# A nanobody against a Chitinophaga antibiotic biosynthesis monooxygenase

A helix-borne phenylalanine marked the site studied on this Chitinophaga antibiotic biosynthesis monooxygenase, a surface where helices met β-strands. Nothing was measured: the structures were computed, and every statement about binding was inferred from them.

Target sequence: MNVEKFVIAKLYIRPEATTEFRSALDTLAALTRKEPGCIAYTWYPEPGEAGAFTLIEHYRDQAGLKYHFAQPYLVDFVKKMEGWKTKDLKVYFLSASPDALQEDK

Starting nanobody: QVQLVESGGGLVQAGGSLRLSCAASGNDFLFYNIGWYRQTPGSQRELVATILRIGKRFAGNTNYVDSVKGRFTISGDNAKNTVYLQMSSLKPEDTAVYYCNLKYTDPDTNEEYNYWGQGTQVTVSS

Predicted complex (target, then binder):
């Protein structure tokens, strides 16, 4: 049973650290896209809110999500964020299932 | 089945140091915050410090209440699944019961769950 998994992450970065952050996030995204279970990994700056970023992640199943969360380069990225963040990141987990399509009618 | 076991509390003189430990077991969670709250009689529990765990690694993303910044440090041991609170320059105002807390977000439902230890007493004498 392959239930696709999504992650939405909200990241909040001091304006003076944004160049270093974007470079580190691009590196993380490139590594993540090579994972067998990663379908997509895309980030966007939030319009109208300096230093705010949204990351959207898409994995084939729970095994793909678990594999990503096991990677040292993810932990290394989050450790680097300690020096850049203005507030804690927020993470939302979503699953795609047959029943999820009916929530929108 | 989540268990949080605190240790390291006790009596210490003002200006002294203590190290609290919280060993977590019974969880196979991908993403959670773990750390410490404290409580004095007649008050609500106050956040002290938290650290993020991703997979089987402590990832930093630490958070501290302002009153302990620069004096307390939270860290983790990945192999032991144990978080530590190093408390330095202790003040009588730090006297409280310290509770380990694990906040887990279920990746299927996005619901948050809280797990608490039994607490360990820290007493700072002047």

Numbering ran sequentially along each chain, without an antibody scheme. Each step made substitutions in the nanobody and compared the variant with the best design so far, called the reference.

## The helices and the adjoining strand

Step 1 combined L30D, I54F, A59R and N110Y. L30 of CDR1 had rested against target L65, K66 and F69. In CDR2, I54 had met target F69, L74 and V78, and A59 target V75 and V78. N110 of CDR3 had touched target Y92 and hydrogen-bonded to the backbone of F93. The variant's affinity was estimated to be far below that of the reference, and no reliable pose emerged. Charges placed against nonpolar surface were a plausible cause, though no substitution could be singled out.

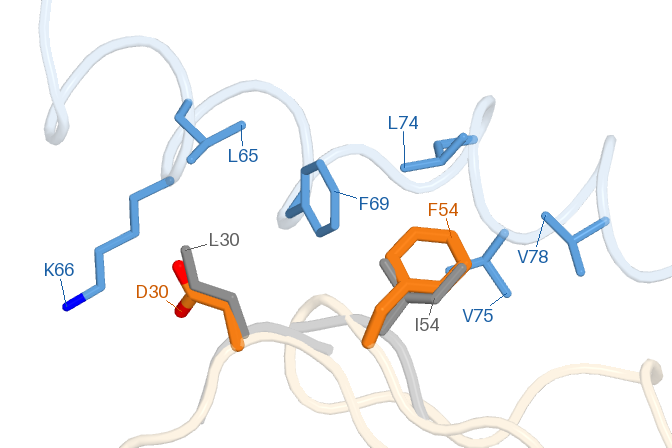
I54F and L30D laid onto the earlier design's pose near target L65, K66, F69, L74, V75 and V78, with old side chains gray, new ones orange and target residues blue. Each close-up shows one of several predicted models, with close polar atoms joined by dashes; the text follows the consensus of the predictions, so the two can differ.

Step 2 made P107S in CDR3, where the proline had leaned on target F93. Compared with the reference, the binder showed a predicted gain in affinity and took its place. Serine kept the F93 contact and added a hydrogen bond to target Q62, which a proline side chain cannot form. This probably outweighed the loss of a backbone hydrogen bond between binder T62 and target E82.

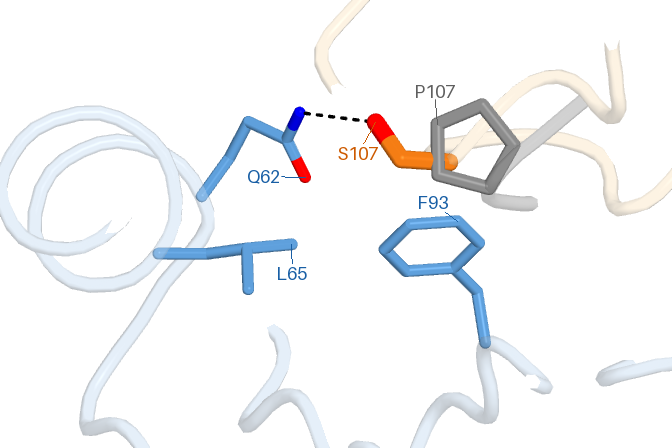
P107S beside target Q62, L65 and F93.

## CDR1 and the aromatic patch

Step 3 introduced F31H at a ring that had lain against target F69, L89, V91 and F93. The computed verdict on binding was much worse. Histidine reached only F69 and F93, and binder N63 lost its hydrogen bond to target D88. The polar imidazole probably suited these hydrocarbon surroundings poorly.

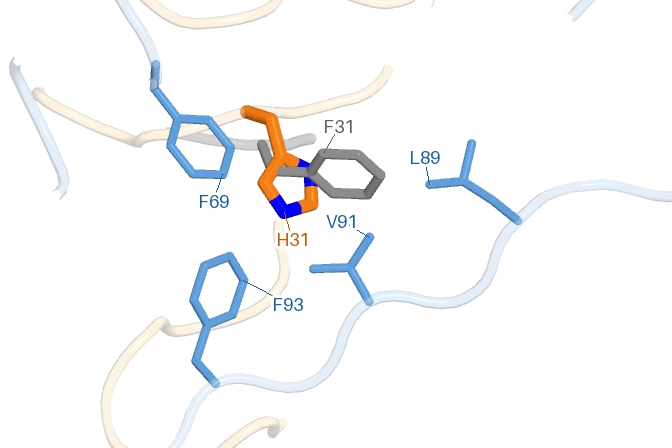
F31H among target F69, L89, V91 and F93.

Step 4 made L30I, at a leucine that now touched target F93 as well as L65, K66 and F69. Affinity was estimated to be close to that of the reference, which was retained. Isoleucine let go of F93 but held the helix contacts, while binder T62 gained hydrogen bonds to target E82 and binder N110 met target Y92. An aliphatic side chain of the same size apparently served about equally well.

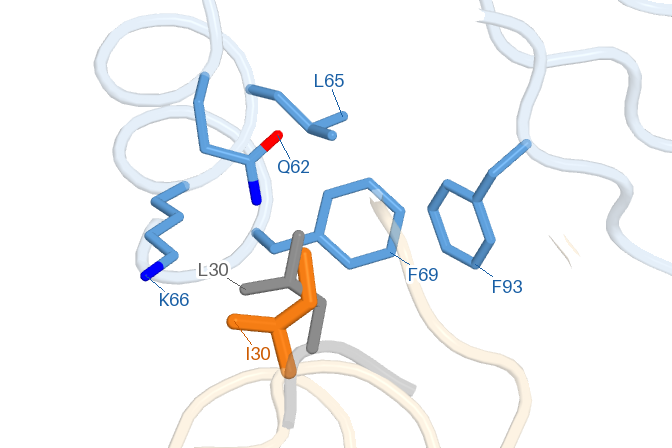
L30I near target L65, K66, F69 and F93.

## CDR3 and its neighbouring loops

Step 5 brought together T105V, E112Q and N114S in CDR3. T105 had only grazed target F93, and the other two had no lasting contact with the target. The binder showed a predicted gain in affinity and became the reference. V105 settled against F93, while Q112 and S114 remained unengaged. Binder T62 regained its backbone hydrogen bond to target E82, and N110 touched target Y92. Replacing a hydroxyl with a methyl beside an aromatic ring made chemical sense, but its effect was not isolated.

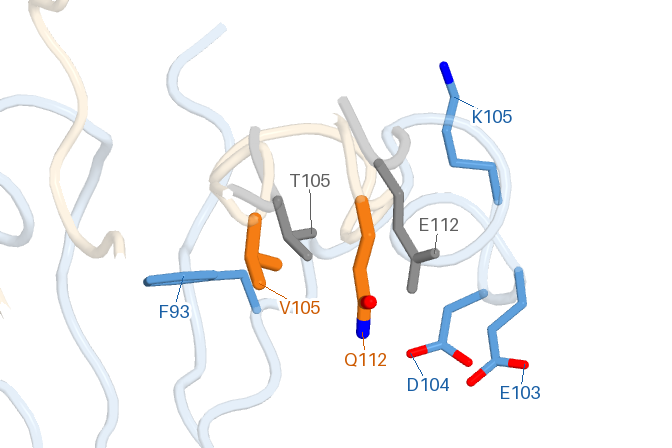
T105V and E112Q, with target F93, E103, D104 and K105.

Step 6 made F29L at a CDR1 residue with no persistent target contact. Predicted binding held steady, and the reference stood. Leucine likewise stayed clear of the target, which probably explained the indifference.

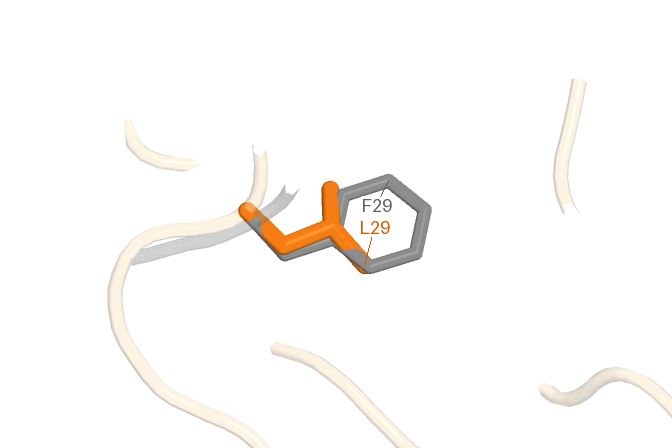
F29L, with no target residue near enough to be drawn.

Step 7 combined F31V, I54V, R57S and N110E. F31 had covered target F69, L89, V91 and F93, and I54 target F69, L74 and V78. R57 of CDR2 had hydrogen-bonded to the target's A70 backbone and lain along P72 and V75, while N110 had held target Y92 and F93. The variant's affinity was estimated to be lower than the reference's. V54 preserved its contacts, but V31 reached only F69, S57 only V75, and E110 nothing consistently. CDR3 found other contacts along the strand while S107 lost target Q62. The forfeited hydrogen bonds may together have accounted for the decline.

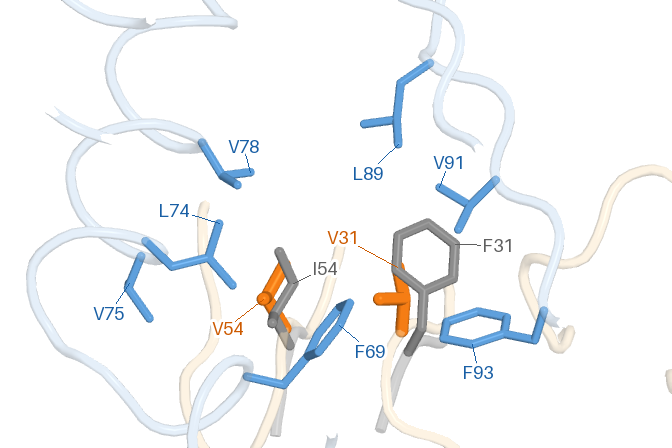
I54V and F31V near target F69, L74, V75, V78, L89, V91 and F93.

Step 8 introduced L30F, F58V, S107I and D108E. L30 had sat against the target's helix and F93, and F58 of CDR2 had brushed target V75 and K79. S107 had bonded to target Q62, and D108 had formed a salt bridge with target K5. Relative to the reference, the binder showed a large predicted loss of affinity and could not be placed with confidence. Crowding at position 30 and removal of the serine hydroxyl were both possible causes.

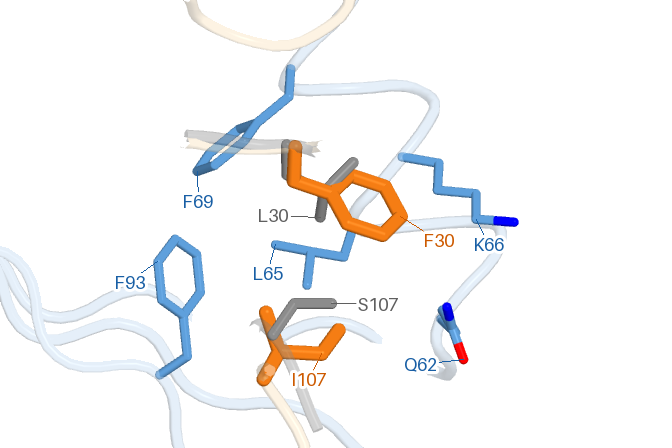
L30F and S107I near target Q62, L65, K66, F69 and F93.

## The strand edge and the helix alongside it

Step 9 made N110A, removing an amide that had contacted target Y92 and F93 and hydrogen-bonded to the F93 backbone. The computed verdict was much worse. Alanine scarcely reached F93, and binder L30 and V105 also lost contact with that ring. The asparagine therefore seemed to help position the binder against the strand.

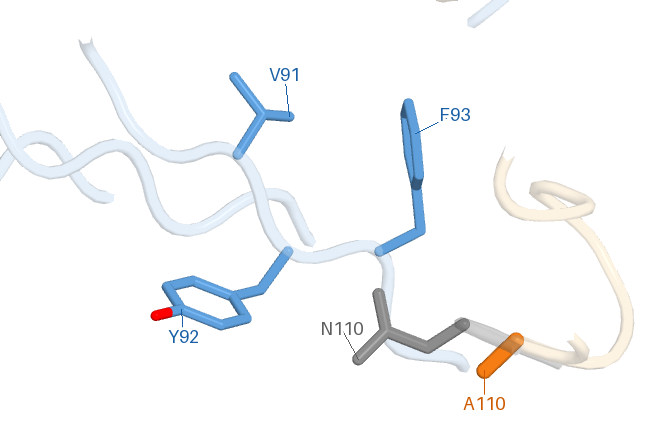
N110A beside target V91, Y92 and F93.

Step 10 combined I54L, F58M and S107T. I54 had met target F69, L74 and V78, F58 had skimmed target V75 and K79, and S107 had engaged target Q62 and F93. Affinity was estimated to be far lower than that of the reference. L54 traded V78 for V75, M58 remained peripheral, and T107 kept the serine's contacts while adding target L65. Binder L30 lost target F93, and R57 lost target P72. These modest shifts did not readily explain so large a fall.

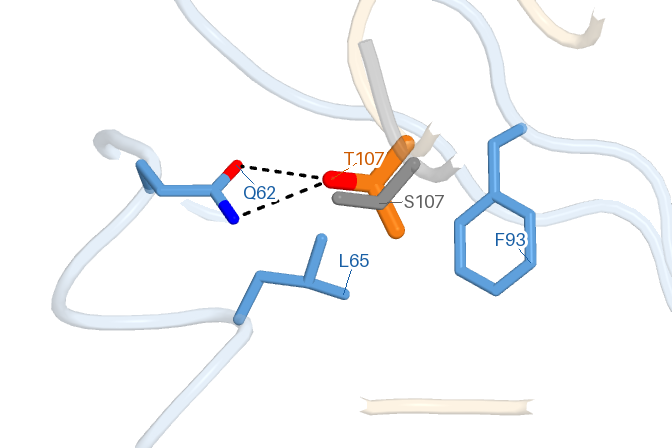
S107T beside target Q62, L65 and F93.

Step 11 tried N110I at the asparagine bonded to the target's F93 backbone. Against the reference, the binder showed a predicted loss of affinity. Isoleucine touched F93 but gave up Y92 and the hydrogen bond, suggesting that nonpolar contact could not fully replace the amide.

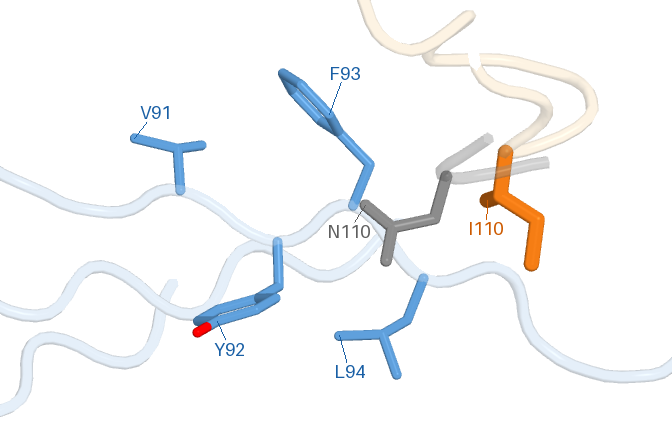
N110I beside target V91, Y92, F93 and L94.

Step 12 made L30N, where leucine had contacted target L65, K66, F69 and F93. Predicted binding worsened sharply, and no dependable pose was found. Asparagine is close to leucine in size but polar. Since isoleucine had been tolerated, the position appeared to need hydrophobic character.

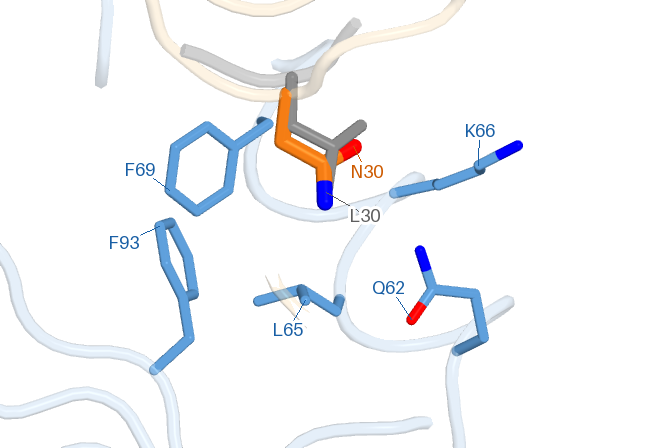
L30N near target Q62, L65, K66, F69 and F93.

Step 13 placed N110L at the residue that had held target Y92 and F93. The variant's affinity was estimated to be far below the reference's. Leucine lay along target F93, L94 and S95 without the hydrogen bond, while binder F31 lost target L89 and S107 lost F93. Alanine, isoleucine and leucine had all dropped that bond and the Y92 contact, a likely shared cause, although why isoleucine cost less was unclear.

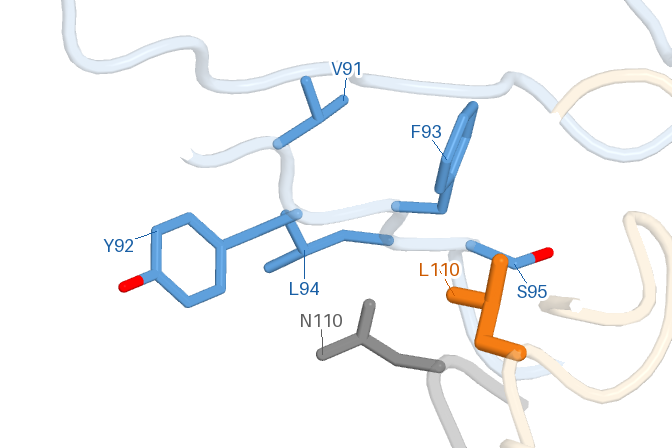
N110L along target V91, Y92, F93, L94 and S95.

## The loops around the helical face

Step 14 combined L30F, G55A, R57I and S107L. L30 had rested on the target's helix and F93, and G55 of CDR2 had lightly touched target F69. R57 and S107 had hydrogen-bonded to target A70 and Q62, respectively. The binder showed a large predicted loss of affinity relative to the reference, and its pose was uncertain. As in step 8, a ring at 30 accompanied a bulky hydrophobic residue at 107, so their effects could not be separated.

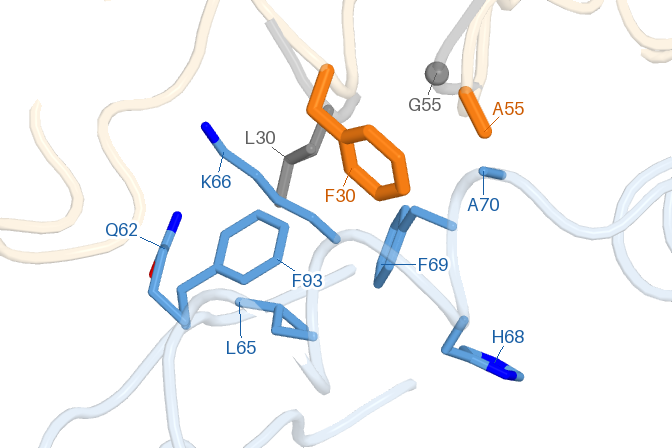
L30F and G55A laid onto the earlier design's pose near target L65, K66, H68, F69, A70 and F93.

Step 15 made F31M, R57M, S107A and N110L. F31 had spanned target F69, L89, V91 and F93, and the other three had hydrogen-bonded to target A70, Q62 and F93, respectively. The computed verdict was much worse. M31 lost L89, M57 and A107 kept only nonpolar contacts, and L110 merely grazed F93. Losing those hydrogen bonds was a likely cause, and N110L alone had already produced a large predicted decline.

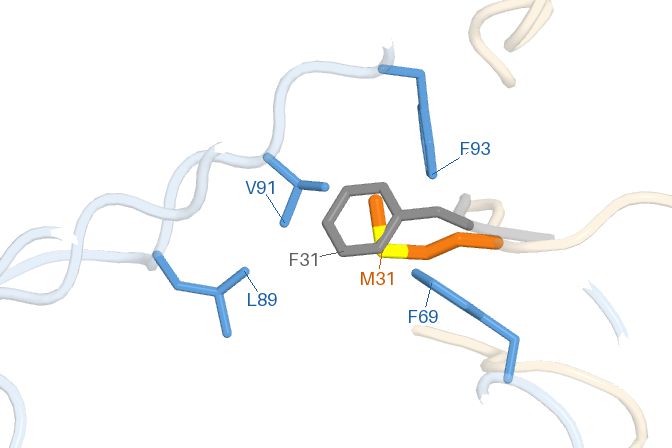
F31M among target F69, L89, V91 and F93.

Step 16 combined F29L, F31I, I54V and K56G. F31 had contacted target F69, L89, V91 and F93, and I54 target F69, L74 and V78. Neither F29 nor K56 of CDR2 had engaged the target consistently. Affinity was estimated to be higher than that of the reference, and the variant replaced it. I31 touched F69 and F93, V54 met L74 and V75, and L29 and G56 stayed unengaged. Framework N61 exchanged its hydrogen bond to target K85 for one to the V78 backbone. Smaller side chains and a flexible glycine may have let the loops seat differently, but none could be credited alone. I31 reached the same residues as histidine had, which pointed to polarity as the difficulty in step 3.

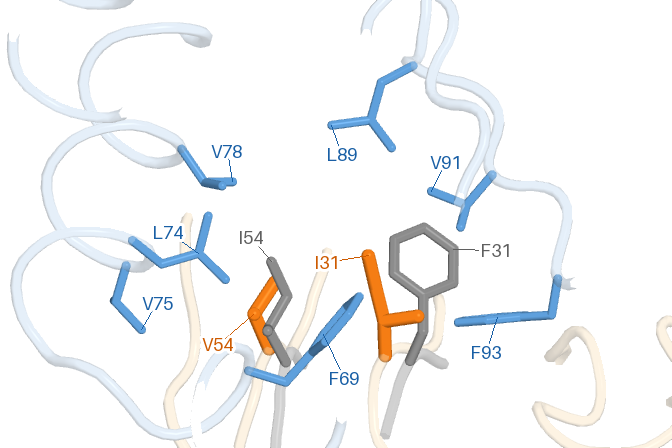
F31I and I54V near target F69, L74, V75, V78, L89, V91 and F93.

Step 17 introduced N33Y, V54I and V105W. N33 of CDR1 had made no lasting target contact, V54 had met target L74 and V75, and V105 had rested on target F93. In comparison with the reference, the binder showed a large predicted loss of affinity. The pose shifted, bringing Y33 against target D88, I54 against F69 and L74, and W105 against Y92. The binder's salt bridges from D28 to target K66 and from D108 to target K5 broke, as did the bond from S107 to target Q62. The added rings may have displaced the binder, since isoleucine at 54 had been accommodated earlier.

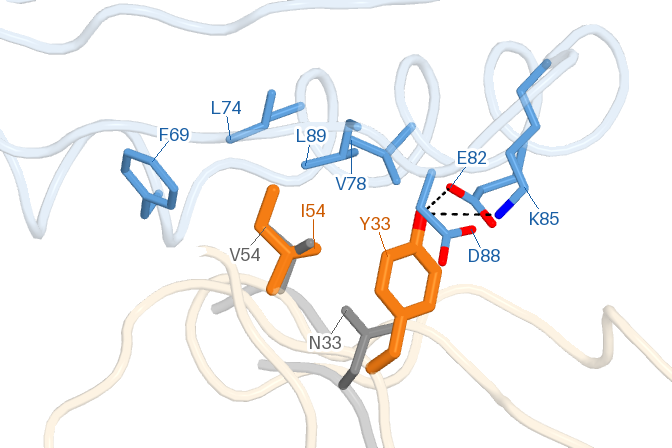
V54I and N33Y near target F69, L74, V78, E82, K85, D88 and L89.

## The interface as a whole

The best design was that of step 16, carrying F29L, F31I, I54V, K56G, T105V, P107S, E112Q and N114S. It was predicted to bind far better than the starting nanobody, and its interface was modelled with confidence.

Final sequence: QVQLVESGGGLVQAGGSLRLSCAASGNDLLIYNIGWYRQTPGSQRELVATILRVGGRFAGNTNYVDSVKGRFTISGDNAKNTVYLQMSSLKPEDTAVYYCNLKYVDSDTNEQYSYWGQGTQVTVSS

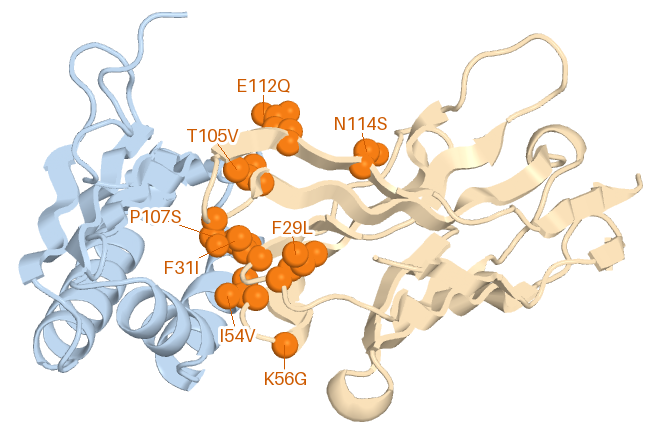
The final complex, with the target pale blue, the binder pale orange and side chains that differ from the start as orange spheres.

The predictions favored compact hydrophobic side chains over target F69, F93 and the nearby helices: leucine or isoleucine at binder position 30 and, in the best combination, isoleucine at 31 and valine at 54 and 105. Around this core they favored polar partners, most clearly asparagine at 110 for the target's F93 backbone and serine at 107 for target Q62. The best design also kept salt bridges from D28 and D108 to target K66 and K5, a hydrogen bond from R57 to the target's A70 backbone, and framework bonds from N61, T62 and N63 to target V78, E82 and D88, though none of these residues was varied alone.

The predictions disfavored polar residues at 30 or 31 and aliphatic replacements for N110. Less certainly, because they were tried only in combinations, they also argued against added bulk at 30, 33, 105 and 107.